Side-chain replacements in a minibinder against V-type ATP synthase subunit E

The target was V-type ATP synthase subunit E from Pyramidobacter.

Target sequence: MTGEELLPPAFLRAMEAELAARHEAMRESADGRVGEMIAACRDEAAAAVKKRAAACEEALERLSMRRRRLLRALENTVQKELEAQHLRRLERELRQRVELFRSSESYGAFLTRMVEHCRRAGFSDTGTFQAADREAGLLRAAGFCVEEKDPGRWGGFILIEEGGALFDCTFQTRWEQYCCERVVHSQGRA

Starting binder sequence: MATDEQRERLRELFERLEEAREEGTLSDDAYDFWLQGFFFKDIIMGSDDPDLVESYSDASEAALS

Predicted structure:
């Protein structure tokens, strides 16, 4: 009698079949869990790539906007410099033409017309003029009170009333007003 | 009193003179007229005398011819 005869053959086959079925079920469950883990890892990797791609696109957009801002700032700087060069050239031209005009035979009549127009605008003729030598000579010849004090403003005169009010009728003051008007007009251009 | 129309005409003539000066098309006499007007512009534009405004406008138009 062997130990093998203690268990019926049909019982052993049934027990082996049940164990085999349990092993197959465990294998299928393990394979399913591995498949789920792989899918989860792929989903996490895809999300990470998408997040990095979005961050790169945002960084590129920020750099592109910064580049456009810098180019606009450079363009504005160049335009301002060109306008300043134009005004400097015009100033030199006007100063040369003013010197020629101040030396002309017509200048005395011009000064007289300037004084007449200022009188019509309401300034008093009891004030004192300040002017350089040439203007002072012409204004004194016309009967005005003149203090020979060169205002250094390309010619013309300054009239000071007894109350201390000041009327600046110099070429340089009009040039400065003109430059201010062009700056305001240019800034209003958009 | 000078009318708004008279003042606007003078303003337009000053702009035309300035444009012609920038283009280099003013004669020497017209340039000297523009230069004189450069000083008188604010005084003339603020004047209560319509004859002054019209006289200056007429002279400006002649200078542009």
């Amino acid at each position: 009698m062997t130990g093998e005869e203690l268990l019926p053959p049909a019982f052993l086959r049934a027990m082996e079949a049940e164990l085999a079925a349990r092993h197959e079920a465990m294998r299928e469950s393990a394979d399913g869990r591995v498949g789920e883990m792989i899918a989860a890892c792929r989903d996490e990797a895809a999300a990470a790539v998408k997040k990095r791609a979005a961050a790169c696109e945002e960084a590129l957009e920020r750099l592109s906007m910064r580049r456009r801002r810098l180019l606009r700032a450079l363009e504005n700087t160049v335009q301002k410099e060109l306008e300043a060069q134009h005004l400097r050239r015009l100033e030199r031209e006007l100063r040369q033409r003013v010197e020629l005009f101040r030396s002309s035979e017509s200048y005395g009549a011009f000064l007289t017309r300037m004084v007449e127009h200022c009188r019509r605008a309401g300034f008093s003729d009891t004030g004192t003029f300040q002017a350089a030598d040439r203007e002072a000579g012409l204004l004194r010849a016309a009967g005005f009170c003149v203090e020979e004090k060169d205002p250094g403003r390309w010619g013309g005169f300054i009239l000071i009333e007894e109350g201390g009010a000041l009327f600046d009728c110099t070429f340089q003051t009009r040039w400065e007003q003109y430059c201010c008007e062009r700056v305001v007009h240019s800034q209003g251009r958009a | 009193m000078a009318t708004d129309e008279q003042r606007e005409r003078l303003r337009e003539l000053f702009e035309r003179l300035e444009e012609a000066r920038e283009e280099g098309t003013l004669s020497d006499d017209a340039y000297d007229f523009w230069l004189q007007g450069f000083f008188f512009k604010d005084i003339i534009m603020g004047s209560d005398d319509p004859d002054l405004v019209e006289s200056y406008s007429d002279a400006s138009e002649a200078a542009l011819s």

All structures and binding effects described here were predicted by computation, and none was measured.

1. The binder mutant Leu35→Asp + Gln36→Asn had about the same predicted affinity as the starting design, which remained the parent. In helix 2, Leu35 had rested against target Arg97 and Val98, while Gln36 had met Phe101 and Phe110 and hydrogen-bonded to Arg113. The mutant docked differently, with Asp35 engaging target His117 and Arg174, and Asn36 bonding to target Arg174 and Glu181. The tie therefore said little about either replacement in the original pose.

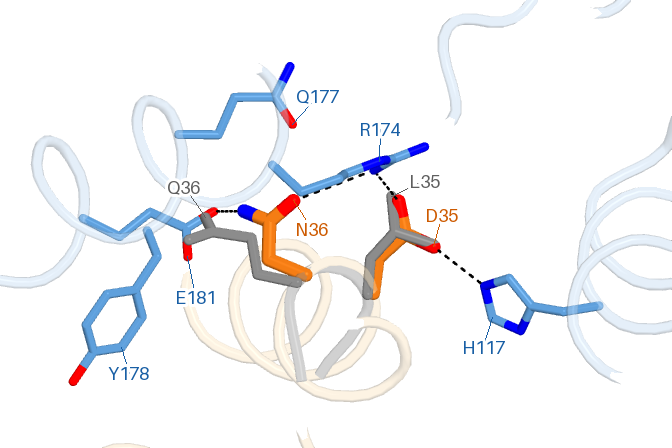
Leu35→Asp + Gln36→Asn near target His117, Arg174 and Glu181, with the parent laid onto the new pose (old side chains gray, new orange, target blue). Dashes in these pictures mark polar contacts in a single prediction; the text goes by what most predictions agree on, which may be fewer bonds.

2. Gln36→Ala + Leu52→Met left predicted affinity essentially unchanged, and the parent was retained. Ala36 lost the hydrogen bond to target Arg113 and only grazed Phe110, while Met52 gave up the leucine's faint contact with target His117. Unless the replacements offset each other, the glutamine's contacts were apparently dispensable.

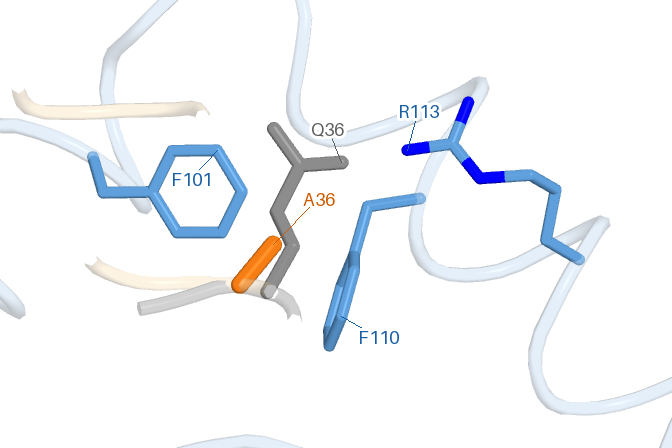
Gln36→Ala beside target Phe101, Phe110 and Arg113.

3. Tyr31→Phe + Phe39→Ile was expected to hurt binding. The first replacement removed the hydroxyl from a tyrosine that hydrogen-bonded to target Glu93. The second put a smaller, branched side chain where a ring had lain against target Phe171 and Arg174. The mutant could not be placed reliably, and either loss might have been responsible.

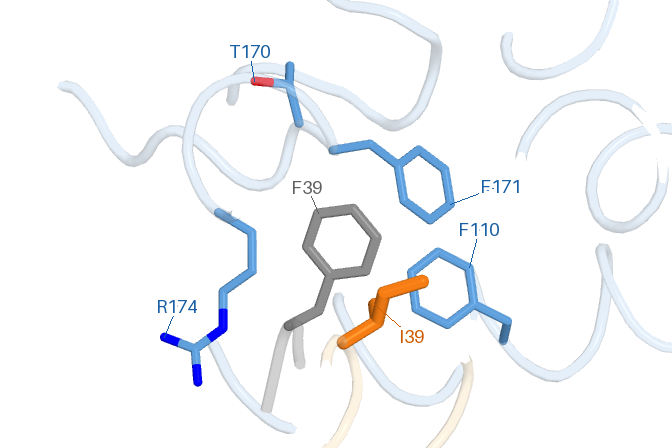
Phe39→Ile near target Phe110, Phe171 and Arg174.

4. With Gln36→Trp + Phe38→Trp, predicted affinity was lower. Binder Phe38 had fitted against target Trp175 and Tyr178, and Gln36 against target Phe101 and Phe110. Bulky indoles may have overcrowded these aromatic surfaces, but no dependable complex emerged to confirm it.

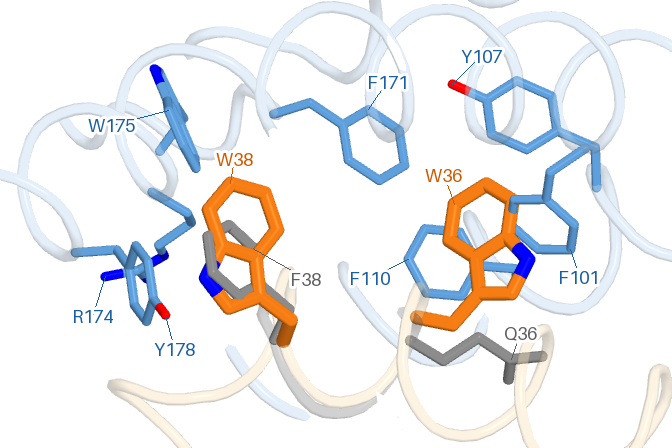
Gln36→Trp + Phe38→Trp laid onto the parent's pose, near target Phe101, Phe110, Trp175 and Tyr178.

5. Glu18→Leu + Leu35→Phe lowered predicted affinity. A leucine side chain could not reproduce the hydrogen bond from binder Glu18 to target Tyr178, and phenylalanine may have been too large for the site beside target Arg97 and Val98. The binding geometry was uncertain, and the two effects could not be separated.

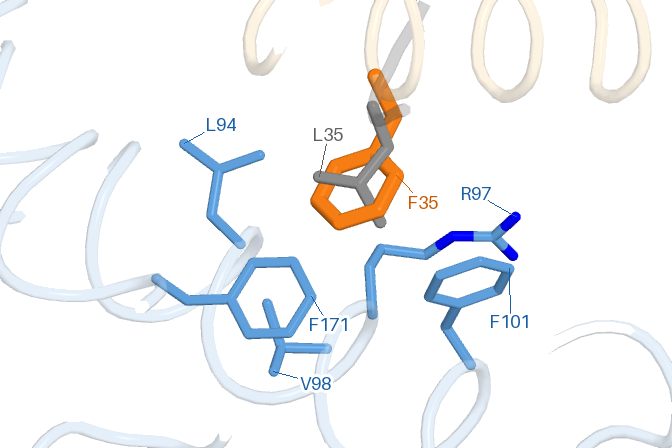
Leu35→Phe among target Leu94, Arg97, Val98 and Phe101.

6. Leu35→Arg, made alone, was expected to hurt. It exchanged a compact hydrophobic side chain for a long cation next to target Arg97 and Val98. Charge repulsion and lost nonpolar packing were plausible causes, although the mutant had no trustworthy docked structure.

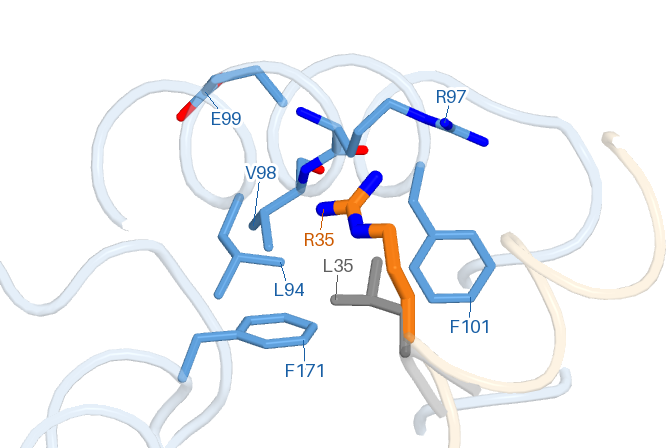
Leu35→Arg laid onto the parent's pose, near target Arg97, Val98 and Phe101.

7. Predicted affinity for Phe38→Trp + Asp49→Gly fell below the parent's. Binder Asp49, in a loop, had only brushed target Arg120, whereas Phe38 lay against target Trp175 and Tyr178. Both mutants carrying Trp38 lacked a reliable pose, which cast suspicion on the larger ring. It was never tested alone, however, and glycine could also have loosened the loop.

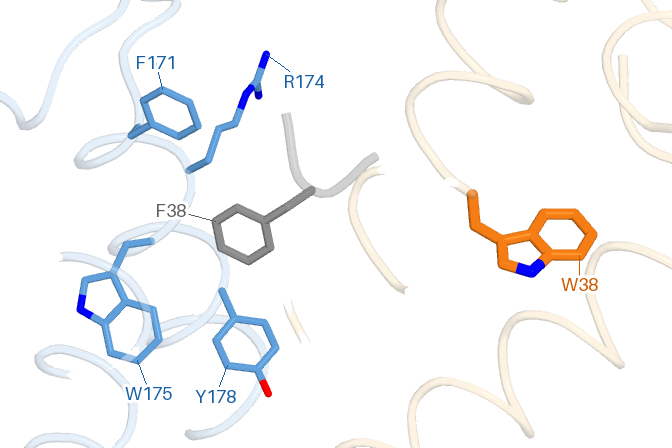
Phe38→Trp laid onto the parent's pose, beside target Phe171, Arg174, Trp175 and Tyr178.

8. The charge reversal Arg21→Glu gave lower predicted affinity. Arg21, in binder helix 1, had leaned on target Leu90. Glutamate offered a shorter aliphatic stem and may have been repelled by nearby target Glu93, though the modelled complex was too uncertain to show this.

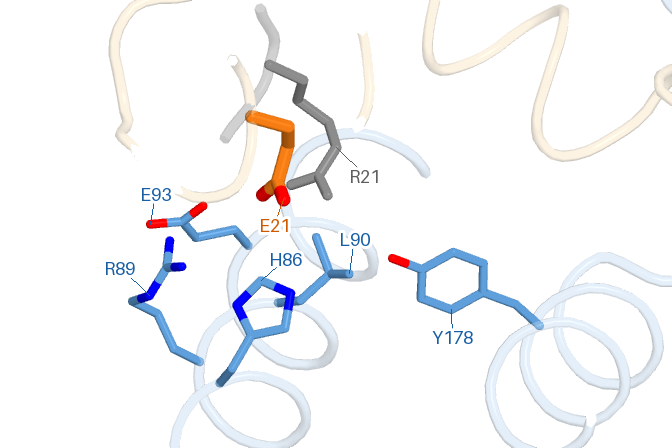
Arg21→Glu near target Arg89, Leu90 and Glu93.

9. Ile43→Leu made no appreciable difference to predicted affinity and was not kept. Either isomer reached from binder helix 3 to target His117. Elsewhere, binder Leu35 traded contact with target Arg97 for Phe101. Position 43 thus seemed tolerant of a change in branching.

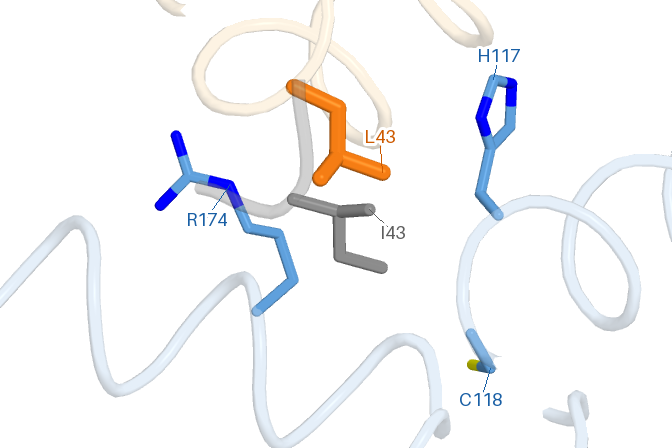
Ile43→Leu beside target His117, Cys118 and Arg174.

10. Ile43→Thr + Met45→Phe was expected to help greatly, and this mutant became the parent. Thr43 lay against target His117 as isoleucine had, and neither methionine nor phenylalanine at binder position 45 touched the target consistently. The contacts therefore did not explain the gain. A small polar residue might have suited the histidine better, or Phe45 might have steadied the binder's fold, but neither replacement was isolated.

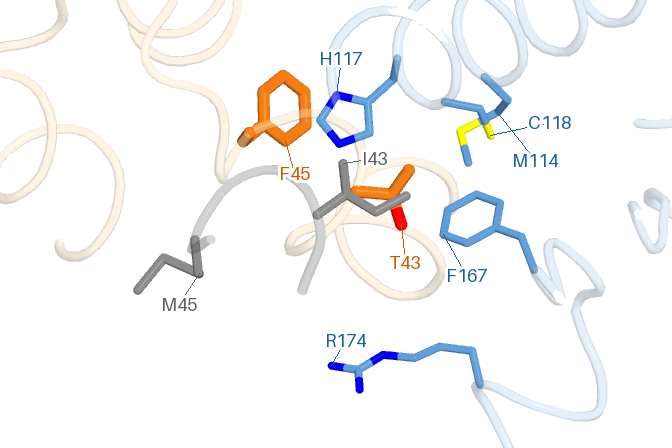
Ile43→Thr + Met45→Phe, with target Met114, His117, Phe167 and Arg174.

11. Tyr31→Gln raised predicted affinity and was carried forward. The tyrosine had contacted target Glu93 and Arg97, hydrogen-bonding to the former. Glutamine instead lay along Arg97 and hydrogen-bonded to it, a natural pairing for an amide oxygen. Binder Asp28 lost its salt bridge to that arginine, but Asp32 gained hydrogen bonds to target Ser104 and Ser106, and binder Asp49 settled against target Arg120. The benefit may have come from this wider rearrangement of polar contacts.

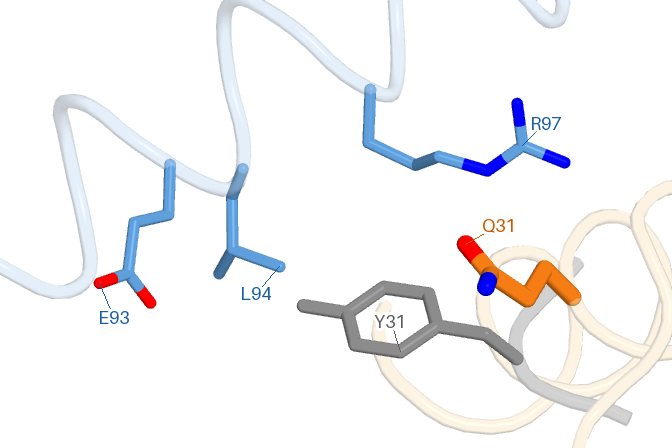
Tyr31→Gln beside target Glu93, Leu94 and Arg97.

12. After Arg21→Leu, predicted affinity was far lower. In this parent the arginine made only glancing contact with target Leu90 and Glu93, too little to explain the loss, and the mutant had no well-defined pose. Since glutamate had also fared poorly here, the positive charge may have mattered, either to the binder's own structure or to longer-range attraction.

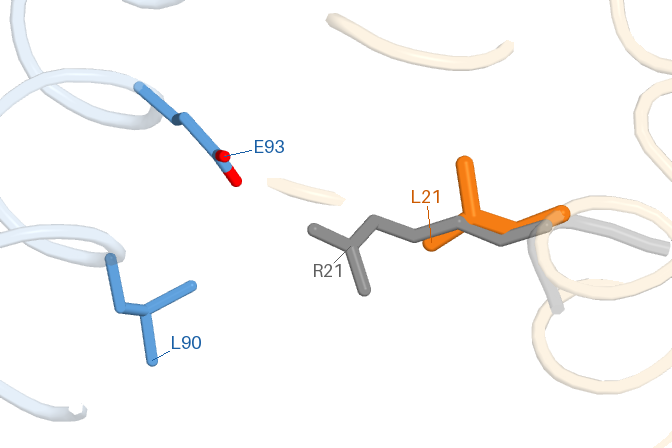
Arg21→Leu laid onto the parent's pose, near target Leu90 and Glu93.

13. Phe38→Tyr + Phe40→Ser was expected to hurt severely. Binder Phe40 had extended from a loop onto target Phe110, Met114, Cys169, Phe171 and Arg174, a largely nonpolar patch that serine could hardly cover. Tyr38 added a hydroxyl where the ring met target Leu94, Trp175 and Tyr178, and burying such a group without a partner is costly. Either replacement could have been why no convincing complex was obtained.

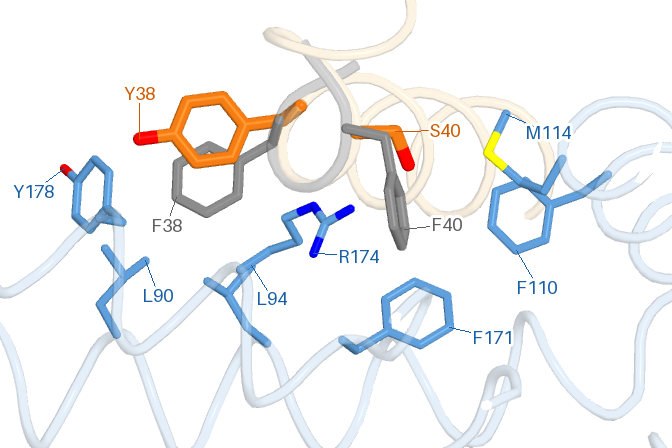
Phe38→Tyr + Phe40→Ser laid onto the parent's pose, near target Leu94, Phe110, Met114, Phe171 and Tyr178.

14. The mutant Phe33→Glu had higher predicted affinity and became the parent. The phenylalanine, in helix 2, had scarcely reached target Arg113, whereas glutamate formed a salt bridge with it. Binder helix 4 also engaged that arginine, Ser55 through backbone and side-chain hydrogen bonds and Tyr56 through packing. These gains apparently outweighed the loss of binder Asp51's salt bridge to target Arg120 and of binder Leu52's contact with target His117.

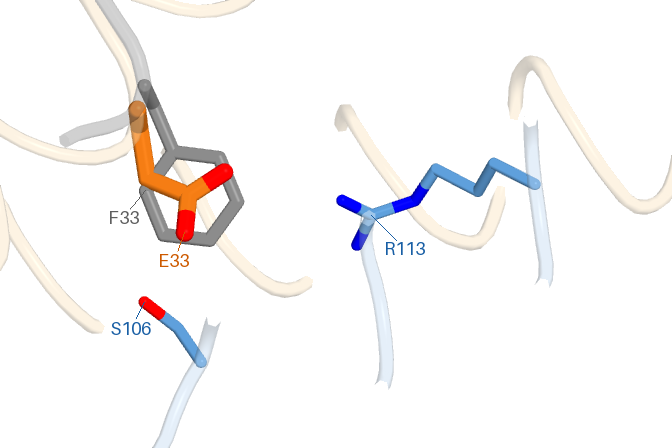
Phe33→Glu near target Ser106 and Arg113.

15. Gln36→Tyr sharply reduced predicted affinity. The ring lay against target Phe110 and Arg113 but lacked the glutamine's hydrogen bond to Arg113 and its contact with Phe101. Binder Asp32, Leu35 and Phe39 lost their contacts with target Ser104, Val98 and Trp175, respectively, and binder Asp42 came close to the like-charged target Glu181. A new backbone hydrogen bond between Phe39 and target Arg174 did not compensate. Because alanine had been tolerated in an earlier double mutant, excess bulk shifting helix 2 seemed a likelier cause than the missing bond to Arg113.

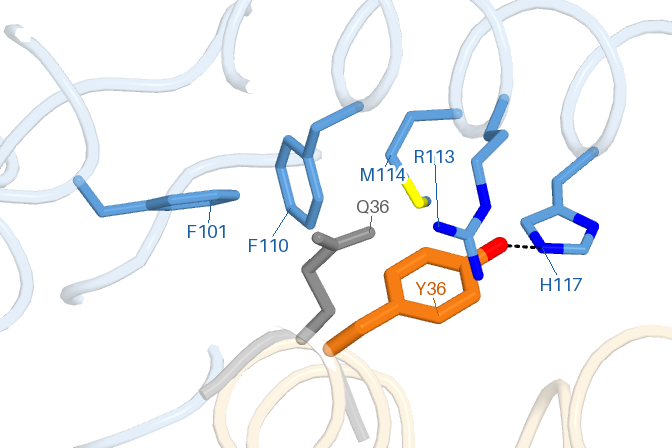
Gln36→Tyr among target Phe101, Phe110, Arg113 and Met114.

16. For Phe39→Val + Asp49→Gln, predicted affinity was much lower. Binder Phe39 had been surrounded by target Leu94, Val98, Trp154, Phe171, Arg174 and Trp175, a pocket that valine was probably too small to fill. Gln49 also removed a negative charge beside target Arg120. The mutant could not be docked with confidence. Its result echoed that of the Ile39 mutant, although both carried a second replacement.

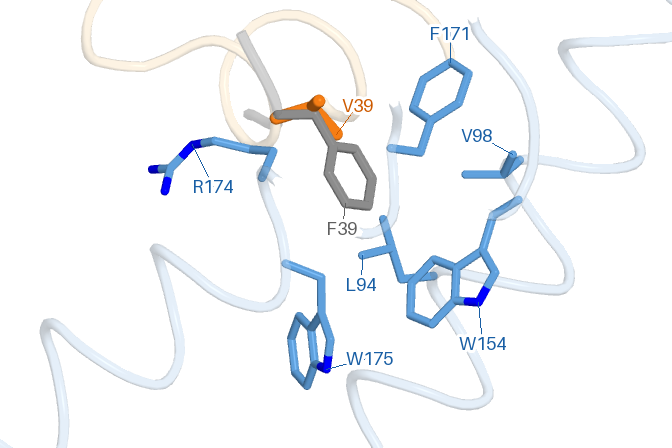
Phe39→Val among target Leu94, Val98, Trp154, Phe171, Arg174 and Trp175.

The best design was mutant 14, which carried Tyr31→Gln + Phe33→Glu + Ile43→Thr + Met45→Phe. Its predicted affinity was far higher than that of the starting design, and its interface was modelled with confidence.

Final binder sequence: MATDEQRERLRELFERLEEAREEGTLSDDAQDEWLQGFFFKDTIFGSDDPDLVESYSDASEAALS

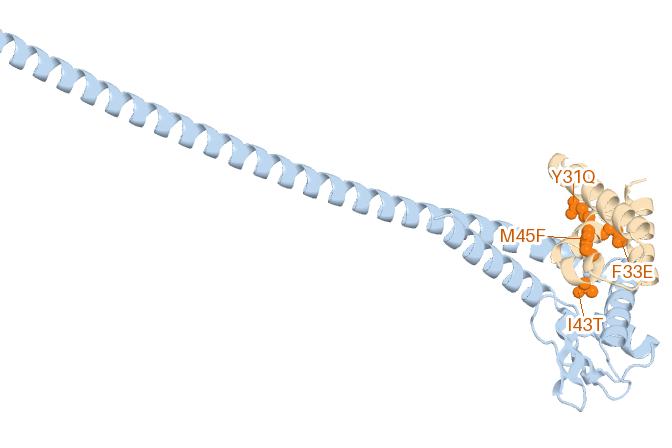
The final complex, with the target pale blue, the binder pale orange and the side chains that differ from the start as orange spheres.

The predictions favored a hydrophobic core formed by binder Trp34, Leu35, Phe38, Phe39 and Phe40, covering the target surface around Leu94, Val98, Phe101, Phe110, Phe171 and Trp175. Leucine at 35 and phenylalanine at 38, 39 and 40 were never bettered, though the evidence for the rings came from double mutants and Trp34 was not varied.

Around this core, they favored polar binder residues matched to the target's arginines: Gln31 and Asp32 for Arg97, and Glu33, Gln36 and Ser55 for Arg113. Binder Thr43 and Phe45 were favored as a pair, and Arg21 was worth keeping despite its sparse contacts. They weighed against a large aromatic at 36, a positive charge at 35 and, less certainly, any shrinking, enlarging or added polarity of the core phenylalanines.